Interviewer: The target is Maritimacin, with this sequence: MDILRRSVSPLASEAWDELDSQAKKVLLLNLSARRFMDVEGPKGWSYSSHPTGRLDTGVSAAGGAVKFGINRVLPLVETRVGFELDIWELDNISRGAKDPDLAPLDEAAKEIALFEERAVYGGLAEAGIVGLSSASRCSVAVASEDPRGVVNALSEAVFKLRDCAVEGPYALVASPALWKVIYGGAPGYPTSKHIANLADRVVLSTQADSYVVSLRGGDFEIIVGQDFSLGFEERAGDRVRLFLTESFTFRAINPEAAVRLVL

The starting minibinder is: DEEREAIDAAIDALEEMVEEHEENEELDDDELEELERLLGDLVAAADDGDEEAAMKFITEVYMRLDAAEFDPGVSLDDN

Modelled complex:
Amino acid sequence: MDILRRSVSPLASEAWDELDSQAKKVLLLNLSARRFMDVEGPKGWSYSSHPTGRLDTGVSAAGGAVKFGINRVLPLVETRVGFELDIWELDNISRGAKDPDLAPLDEAAKEIALFEERAVYGGLAEAGIVGLSSASRCSVAVASEDPRGVVNALSEAVFKLRDCAVEGPYALVASPALWKVIYGGAPGYPTSKHIANLADRVVLSTQADSYVVSLRGGDFEIIVGQDFSLGFEERAGDRVRLFLTESFTFRAINPEAAVRLVL
Amino acid sequence: DEEREAIDAAIDALEEMVEEHEENEELDDDELEELERLLGDLVAAADDGDEEAAMKFITEVYMRLDAAEFDPGVSLDDN
């Protein structure tokens, strides 16, 4: 099924290649959850729900001759964000321009990436997505807002994870506030080396609280139907209307595998 | 002074990260050129004492390096 409609667009293949490359760069700069969570798919555009493998049998009527259960599924949310480009500027790509003005694409790519990030970290109740912030059960206070306080909280969080039999390797998911403490910190304190002793990766996110998570797999998953894709909507005169799209959902299979760091 | 020393340490760490990514061939020429431009802007902001701008550039360099290491399942294929 061709919901992208690129084959009927007025764009040359060189223009599509440039748009795809630029969108990918912007998406990668604004996505963080995929660096530590499992990503299942893409399963295709028509994949509208994800089975959990659980059957709810407690709904059967008492004394009925026919027993039944209801499969538990996760609906996928389908997203679109539109933007416009000038056909003259798209033609400049075919002329060999190395500096095409793709700012509207950049803005759209950032918006759709941050939509996924907000849903995964903060939830999307309309879609039945419980975000990591609501699913996580444990927290550690950052007792002092300096690099030593961050390292001590990280150490305590790793201990809490191990105490719940959540093995490493671990990652530190840093909010902007935590990031500022790490990099604005105490002279002479080797913050990066202490963090590397405890966490195998640091993941910066503009949309997350801070967490310590396991990289072991199996704890968190993003389910992707149609992964991020560019499509053509219409042309009106010199304006070409395009869109970015994806479909996804999220669940925390083991919410004990995330420990929130509280500033 | 304390903040400048922390910024200088961050510059050193980021320069080491760029060198490591380059040695591992994780950066193409365009990405390397942009990172070098941002590092230059970071040094200039630090020299001007503009701590807010310096922190923005530190963050942007790190985000680009983090993205370069990341190989997500992001697909831009059409049908």

Designer: All the structures and effects on binding here are computed predictions, not laboratory measurements.

Interviewer: Does changing the binder's isoleucine 58 to leucine, glutamate 69 to aspartate and serine 75 to glutamate compromise binding?

Designer: No, it is predicted to roughly match the start. Neither design is placed on the target with confidence, so there are no reliable contacts to compare. The start remains the working design.

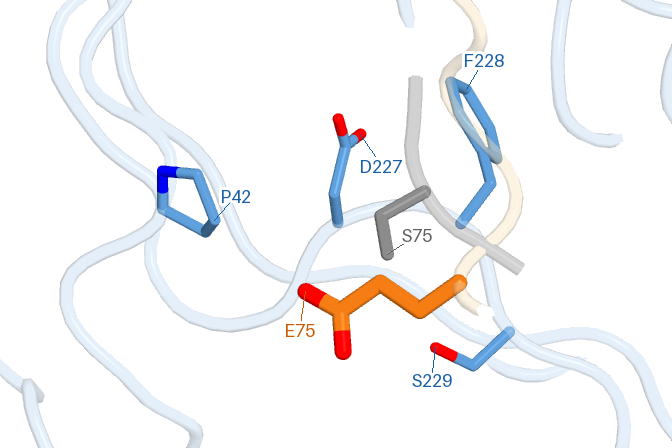
Serine 75 to glutamate near target Asp227, Phe228 and Ser229, with the old side chain gray, the new one orange and target residues blue. Only one of the repeated predictions is pictured each time, with dashes for its possible hydrogen bonds; the text follows the consensus of the predictions, so the two can differ.

Interviewer: How do methionine 55 to phenylalanine and aspartate 78 to glycine affect the thermodynamic favourability of binding?

Designer: It goes up in the prediction, and both edits are kept. A credible pose now appears. Phe55, in the binder's third helix, rests against target Trp179, Lys180 and Tyr183, while Gly78, in its tail loop, grazes target Leu4, Gln226 and Ser229. A ring plausibly suits that aromatic patch, but either edit could be responsible.

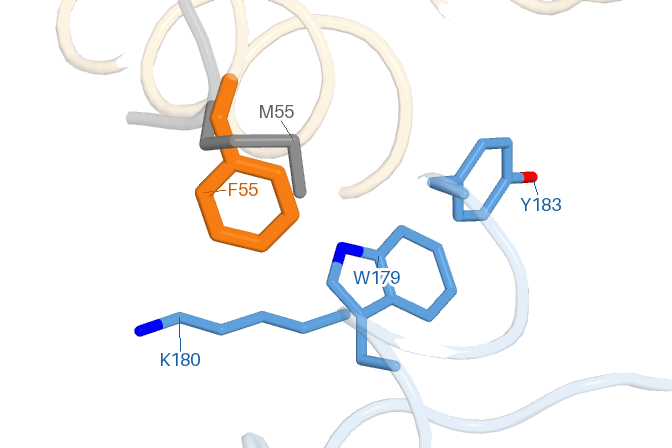
Methionine 55 to phenylalanine, with target Trp179, Lys180 and Tyr183.

Interviewer: If we change aspartate 66 to glutamine, does the binder hold on any differently?

Designer: Yes, it is predicted to hold on better, and this becomes the working design. This third-helix position gives up a salt bridge to target Arg35 but keeps its packing and backbone hydrogen bond there. Glutamine also reaches target Val203 and Leu204, hydrogen bonding to the latter's backbone, and binder Tyr62 now meets Leu204 too. The extra reach seems to outweigh the charge.

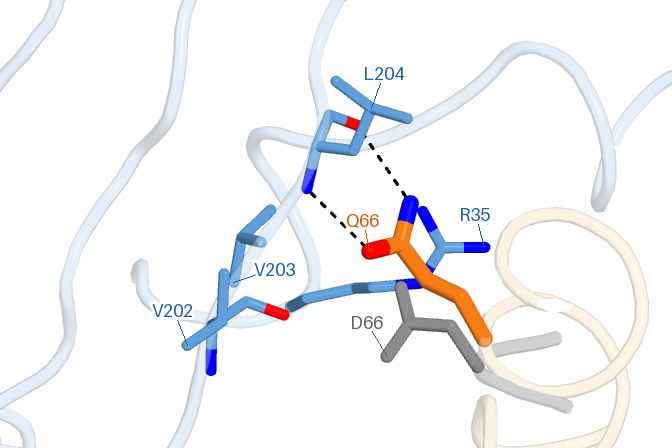
Aspartate 66 to glutamine, with target Arg35, Val203 and Leu204.

Interviewer: Are isoleucine 58 to tryptophan, alanine 67 to isoleucine and leucine 76 to glutamate together favourable or unfavourable?

Designer: Strongly unfavourable in the model, so they are dropped. No dependable pose survives. In the working design, third-helix Ile58 touches target Tyr183, Ala67 sits against target Leu28 and Leu29, and the tail's Leu76 nestles among target residues including Leu27, Phe228 and Leu230. Added bulk might crowd the helix, or target Asp20 might repel the glutamate.

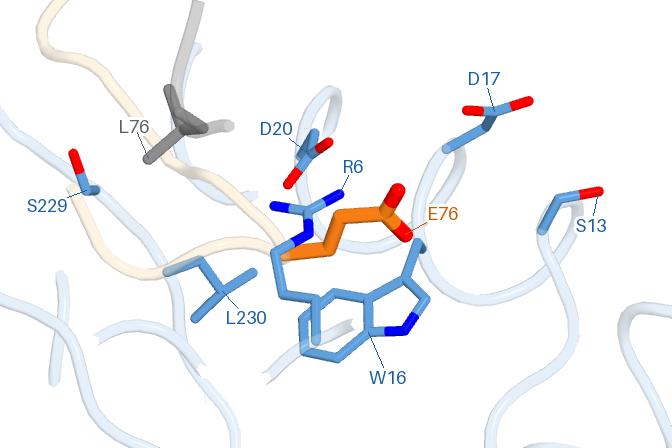
Leucine 76 to glutamate, laid onto the earlier design's pose, with target Arg6, Asp20 and Leu230.

Interviewer: Do leucine 76 to tyrosine and glycine 78 to glutamine weaken or strengthen binding?

Designer: They weaken predicted binding and are not kept. Tyr76 gains a hydrogen bond to target Asp20 but loses leucine's backbone bonds to target Arg6 and Leu230, along with its packing against Ala23, Lys24 and Leu27. Gln78 only brushes target Leu4. The ring may be too large to seat the tail, though its effect is not isolated.

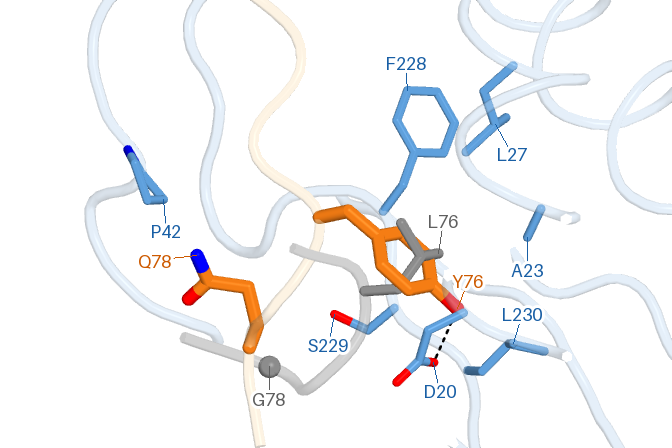
Leucine 76 to tyrosine and glycine 78 to glutamine, with target Asp20, Phe228 and Leu230.

Interviewer: How would you describe the impact of threonine 59 to methionine, tyrosine 62 to phenylalanine and alanine 67 to tyrosine?

Designer: Very negative, by the prediction, and the working design stands. With these third-helix edits, the binder's placement becomes uncertain. They remove Thr59's hydroxyl, which bonds to target Trp179, and Tyr62's, which bonds to the backbone of target Val202. They also put a large ring where alanine meets the target's leucines. Any of these could contribute.

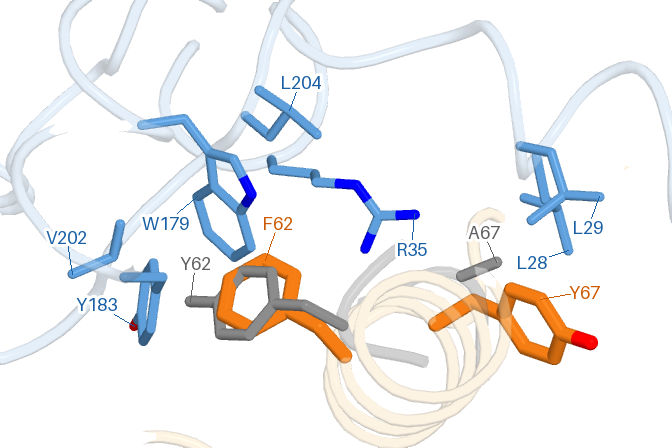
Tyrosine 62 to phenylalanine and alanine 67 to tyrosine, with target Leu28, Leu29, Trp179 and Val202.

Interviewer: Do glutamate 2 to aspartate, phenylalanine 55 to methionine and leucine 76 to tyrosine compromise binding?

Designer: Yes, they are predicted to, so none is kept. The pose shifts, although first-helix position 2 still touches target Pro187. Met55 retains target Trp179 but loses Lys180, Tyr183 and Gly184, and Tyr76 again lacks leucine's backbone bonds. The cost could come from either site or both.

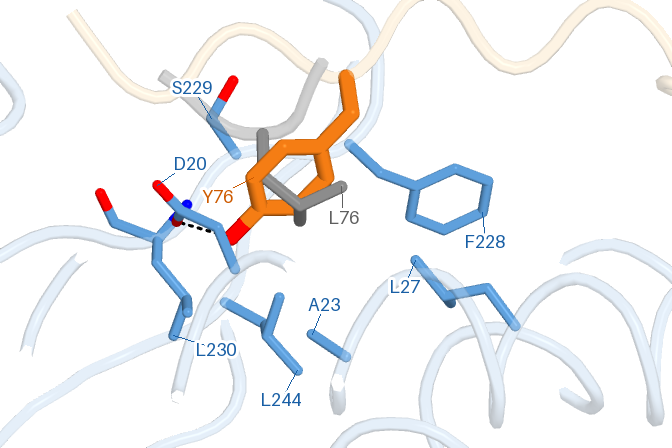
Leucine 76 to tyrosine, with target Asp20, Leu27, Phe228 and Leu230.

Interviewer: What happens to the favourability of binding with tyrosine 62 to lysine and aspartate 77 to glutamate?

Designer: It is essentially unaffected in the model, and the working design stays. Despite a shifted pose, Lys62 keeps tyrosine's contacts with target Trp179, Val202 and Leu204, including the hydrogen bond. Its long carbon chain may stand in for the ring. Tail position 77 goes from marginal contact to nothing steady, while other tail contacts come and go.

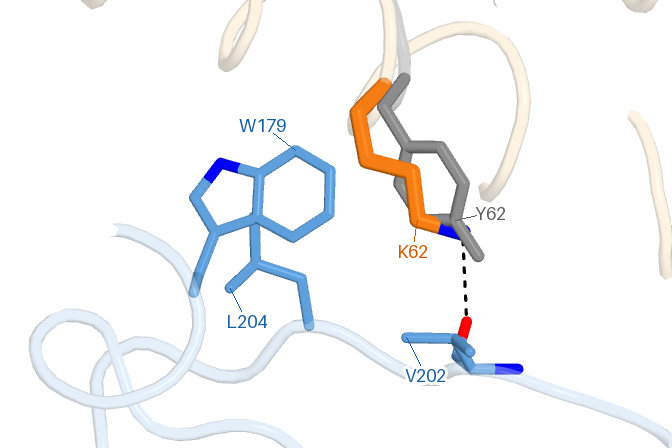
Tyrosine 62 to lysine, with target Trp179, Val202 and Leu204.

Interviewer: With phenylalanine 55 to isoleucine and leucine 76 to valine, does the binder hold on any differently?

Designer: Yes, its predicted hold loosens, and both edits are dropped. Ile55 only skims target Tyr183. Val76 loses target Ala23, Leu27 and Ser229, plus both backbone hydrogen bonds. Both replacements are hydrophobic but smaller, and they branch close to the backbone, which suggests that shape matters in at least one place.

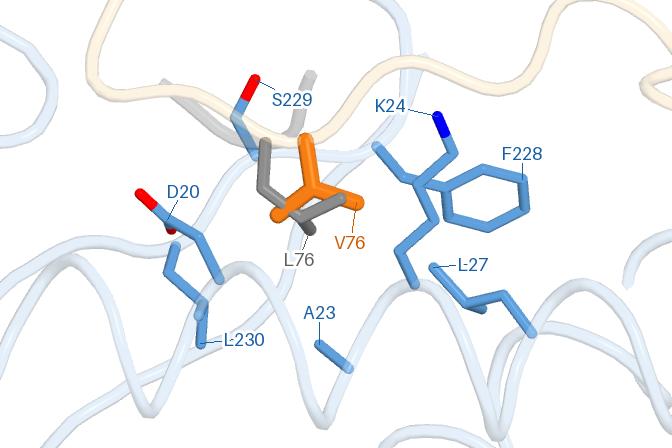
Leucine 76 to valine, with target Ala23, Leu27, Phe228 and Leu230.

Interviewer: Is methionine 63 to leucine favourable or unfavourable?

Designer: Neither; the prediction looks neutral, so methionine stays. Both side chains reach from the third helix to target Leu204, and these similarly sized hydrophobic groups apparently do the same job.

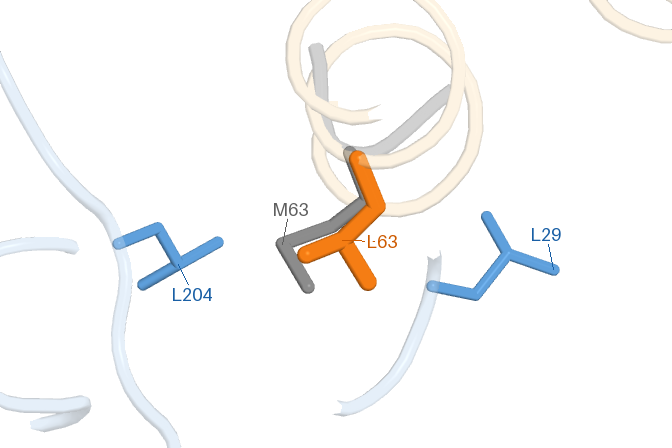
Methionine 63 to leucine, with target Leu29 and Leu204.

Interviewer: Does alanine 67 to glycine weaken or strengthen binding?

Designer: It weakens computed binding, so alanine stays. Without the methyl group, packing against target Leu28 and Leu29 dwindles to a faint touch on Leu28. That small contact probably matters, and glycine may also make the helix less stable.

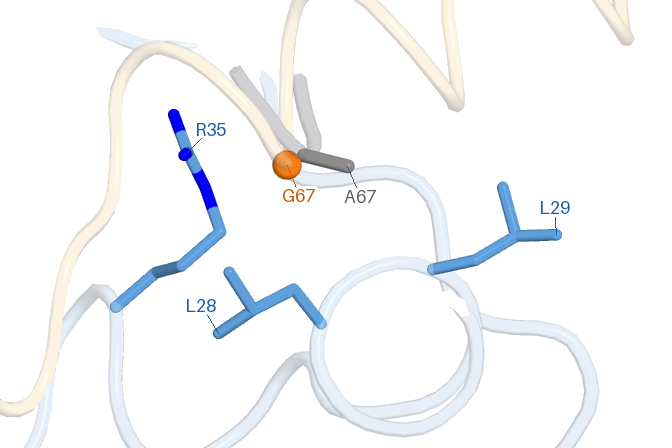
Alanine 67 to glycine, with target Leu28, Leu29 and Arg35.

Interviewer: What is the impact of methionine 63 to isoleucine and valine 74 to asparagine?

Designer: Negative, according to the model, and neither is kept. Ile63 still meets target Leu204 and adds Leu29. In the tail, Val74 lies against target Phe228 and bonds through its backbone to target Lys24, whereas Asn74 merely grazes target Asp227. Binder Leu76 also loses its backbone bonds. A polar side chain may unseat the tail, though the paired edits leave that open.

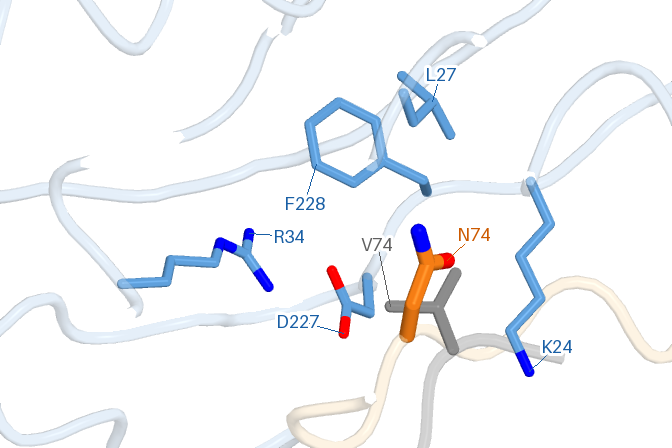
Valine 74 to asparagine, with target Lys24, Asp227 and Phe228.

Interviewer: Does arginine 64 to histidine compromise binding?

Designer: No, it is predicted to be about level with the working design, which stays. Histidine, in the third helix, settles against target Leu29, which arginine scarcely reaches, but the added contact brings no evident benefit.

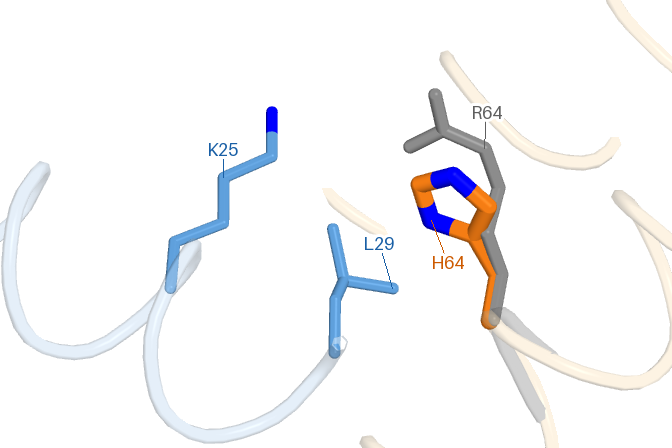
Arginine 64 to histidine, with target Lys25 and Leu29.

Interviewer: How does valine 74 to aspartate affect the favourability of binding?

Designer: It goes down in the prediction, so valine stays. Asp74 loses target Lys24 and Phe228 without finding another steady partner, and binder Leu76 again loses its backbone bonds to target Arg6 and Leu230. This single edit supports the idea that a nonpolar residue at 74 helps seat the neighbouring tail.

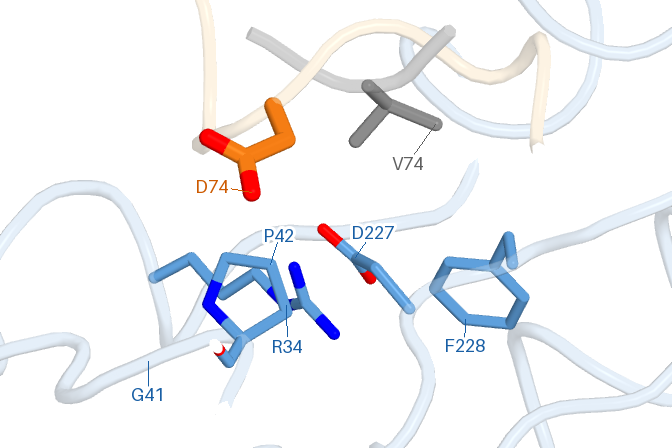
Valine 74 to aspartate, with target Arg34, Asp227 and Phe228.

Interviewer: If we change glutamate 3 to glutamine, tyrosine 62 to phenylalanine and aspartate 71 to valine, does the binder hold on any differently?

Designer: Yes, it is expected to hold on better, and all three edits are kept. In the tail, Asp71 has no consistent partner, but Val71 lies against target Leu28, Arg34 and Arg35, taking over from binder Phe70. Binder Pro72 gains a backbone hydrogen bond to target Arg34 and contact with Val39. Phe62 keeps tyrosine's packing without its hydrogen bond, and first-helix Gln3 only brushes the target. The rearranged tail is a plausible cause, but no edit is isolated.

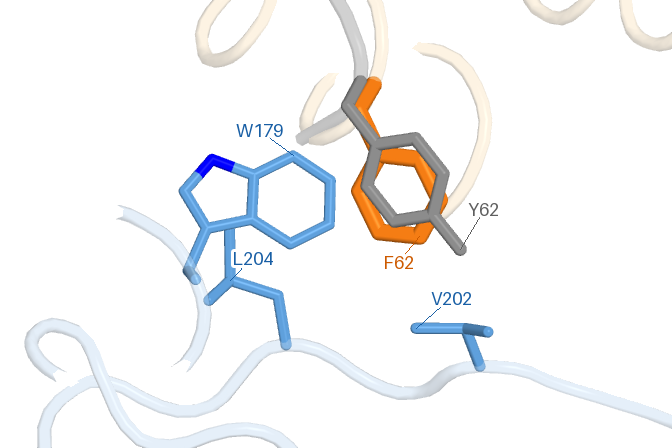
Tyrosine 62 to phenylalanine, with target Trp179, Val202 and Leu204.

Interviewer: Which design is best overall?

Designer: That one, carrying Gln3, Phe55, Phe62, Gln66, Val71 and Gly78. It is predicted to bind far better than the start, with a confidently modelled interface. Its sequence is: DEQREAIDAAIDALEEMVEEHEENEELDDDELEELERLLGDLVAAADDGDEEAAFKFITEVFMRLQAAEFVPGVSLDGN

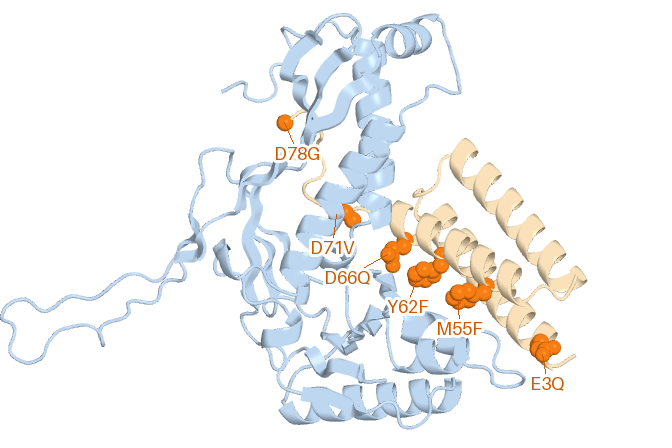
The final complex, with the target pale blue, the binder pale orange and side chains that differ from the start as orange spheres.

Interviewer: What does this target want from a binder?

Designer: The predictions favour a helix and a tail that both engage it. On the helix, they favour phenylalanine at 55 against target Trp179 and Tyr183, glutamine at 66 reaching the backbone of target Leu204, and alanine at 67 against target Leu28 and Leu29. Position 62 seems to accept a ring or a long chain, and 63 takes methionine or leucine.

In the tail, they favour valines at 71 and 74, and leucine at 76 with its backbone bonded to target Arg6 and Leu230. They argue against glycine at 67 and aspartate at 74. Less certainly, since these edits come in combinations, they also disfavour asparagine at 74, bulk at 67, methionine or isoleucine at 55, and glutamate, tyrosine or valine at 76.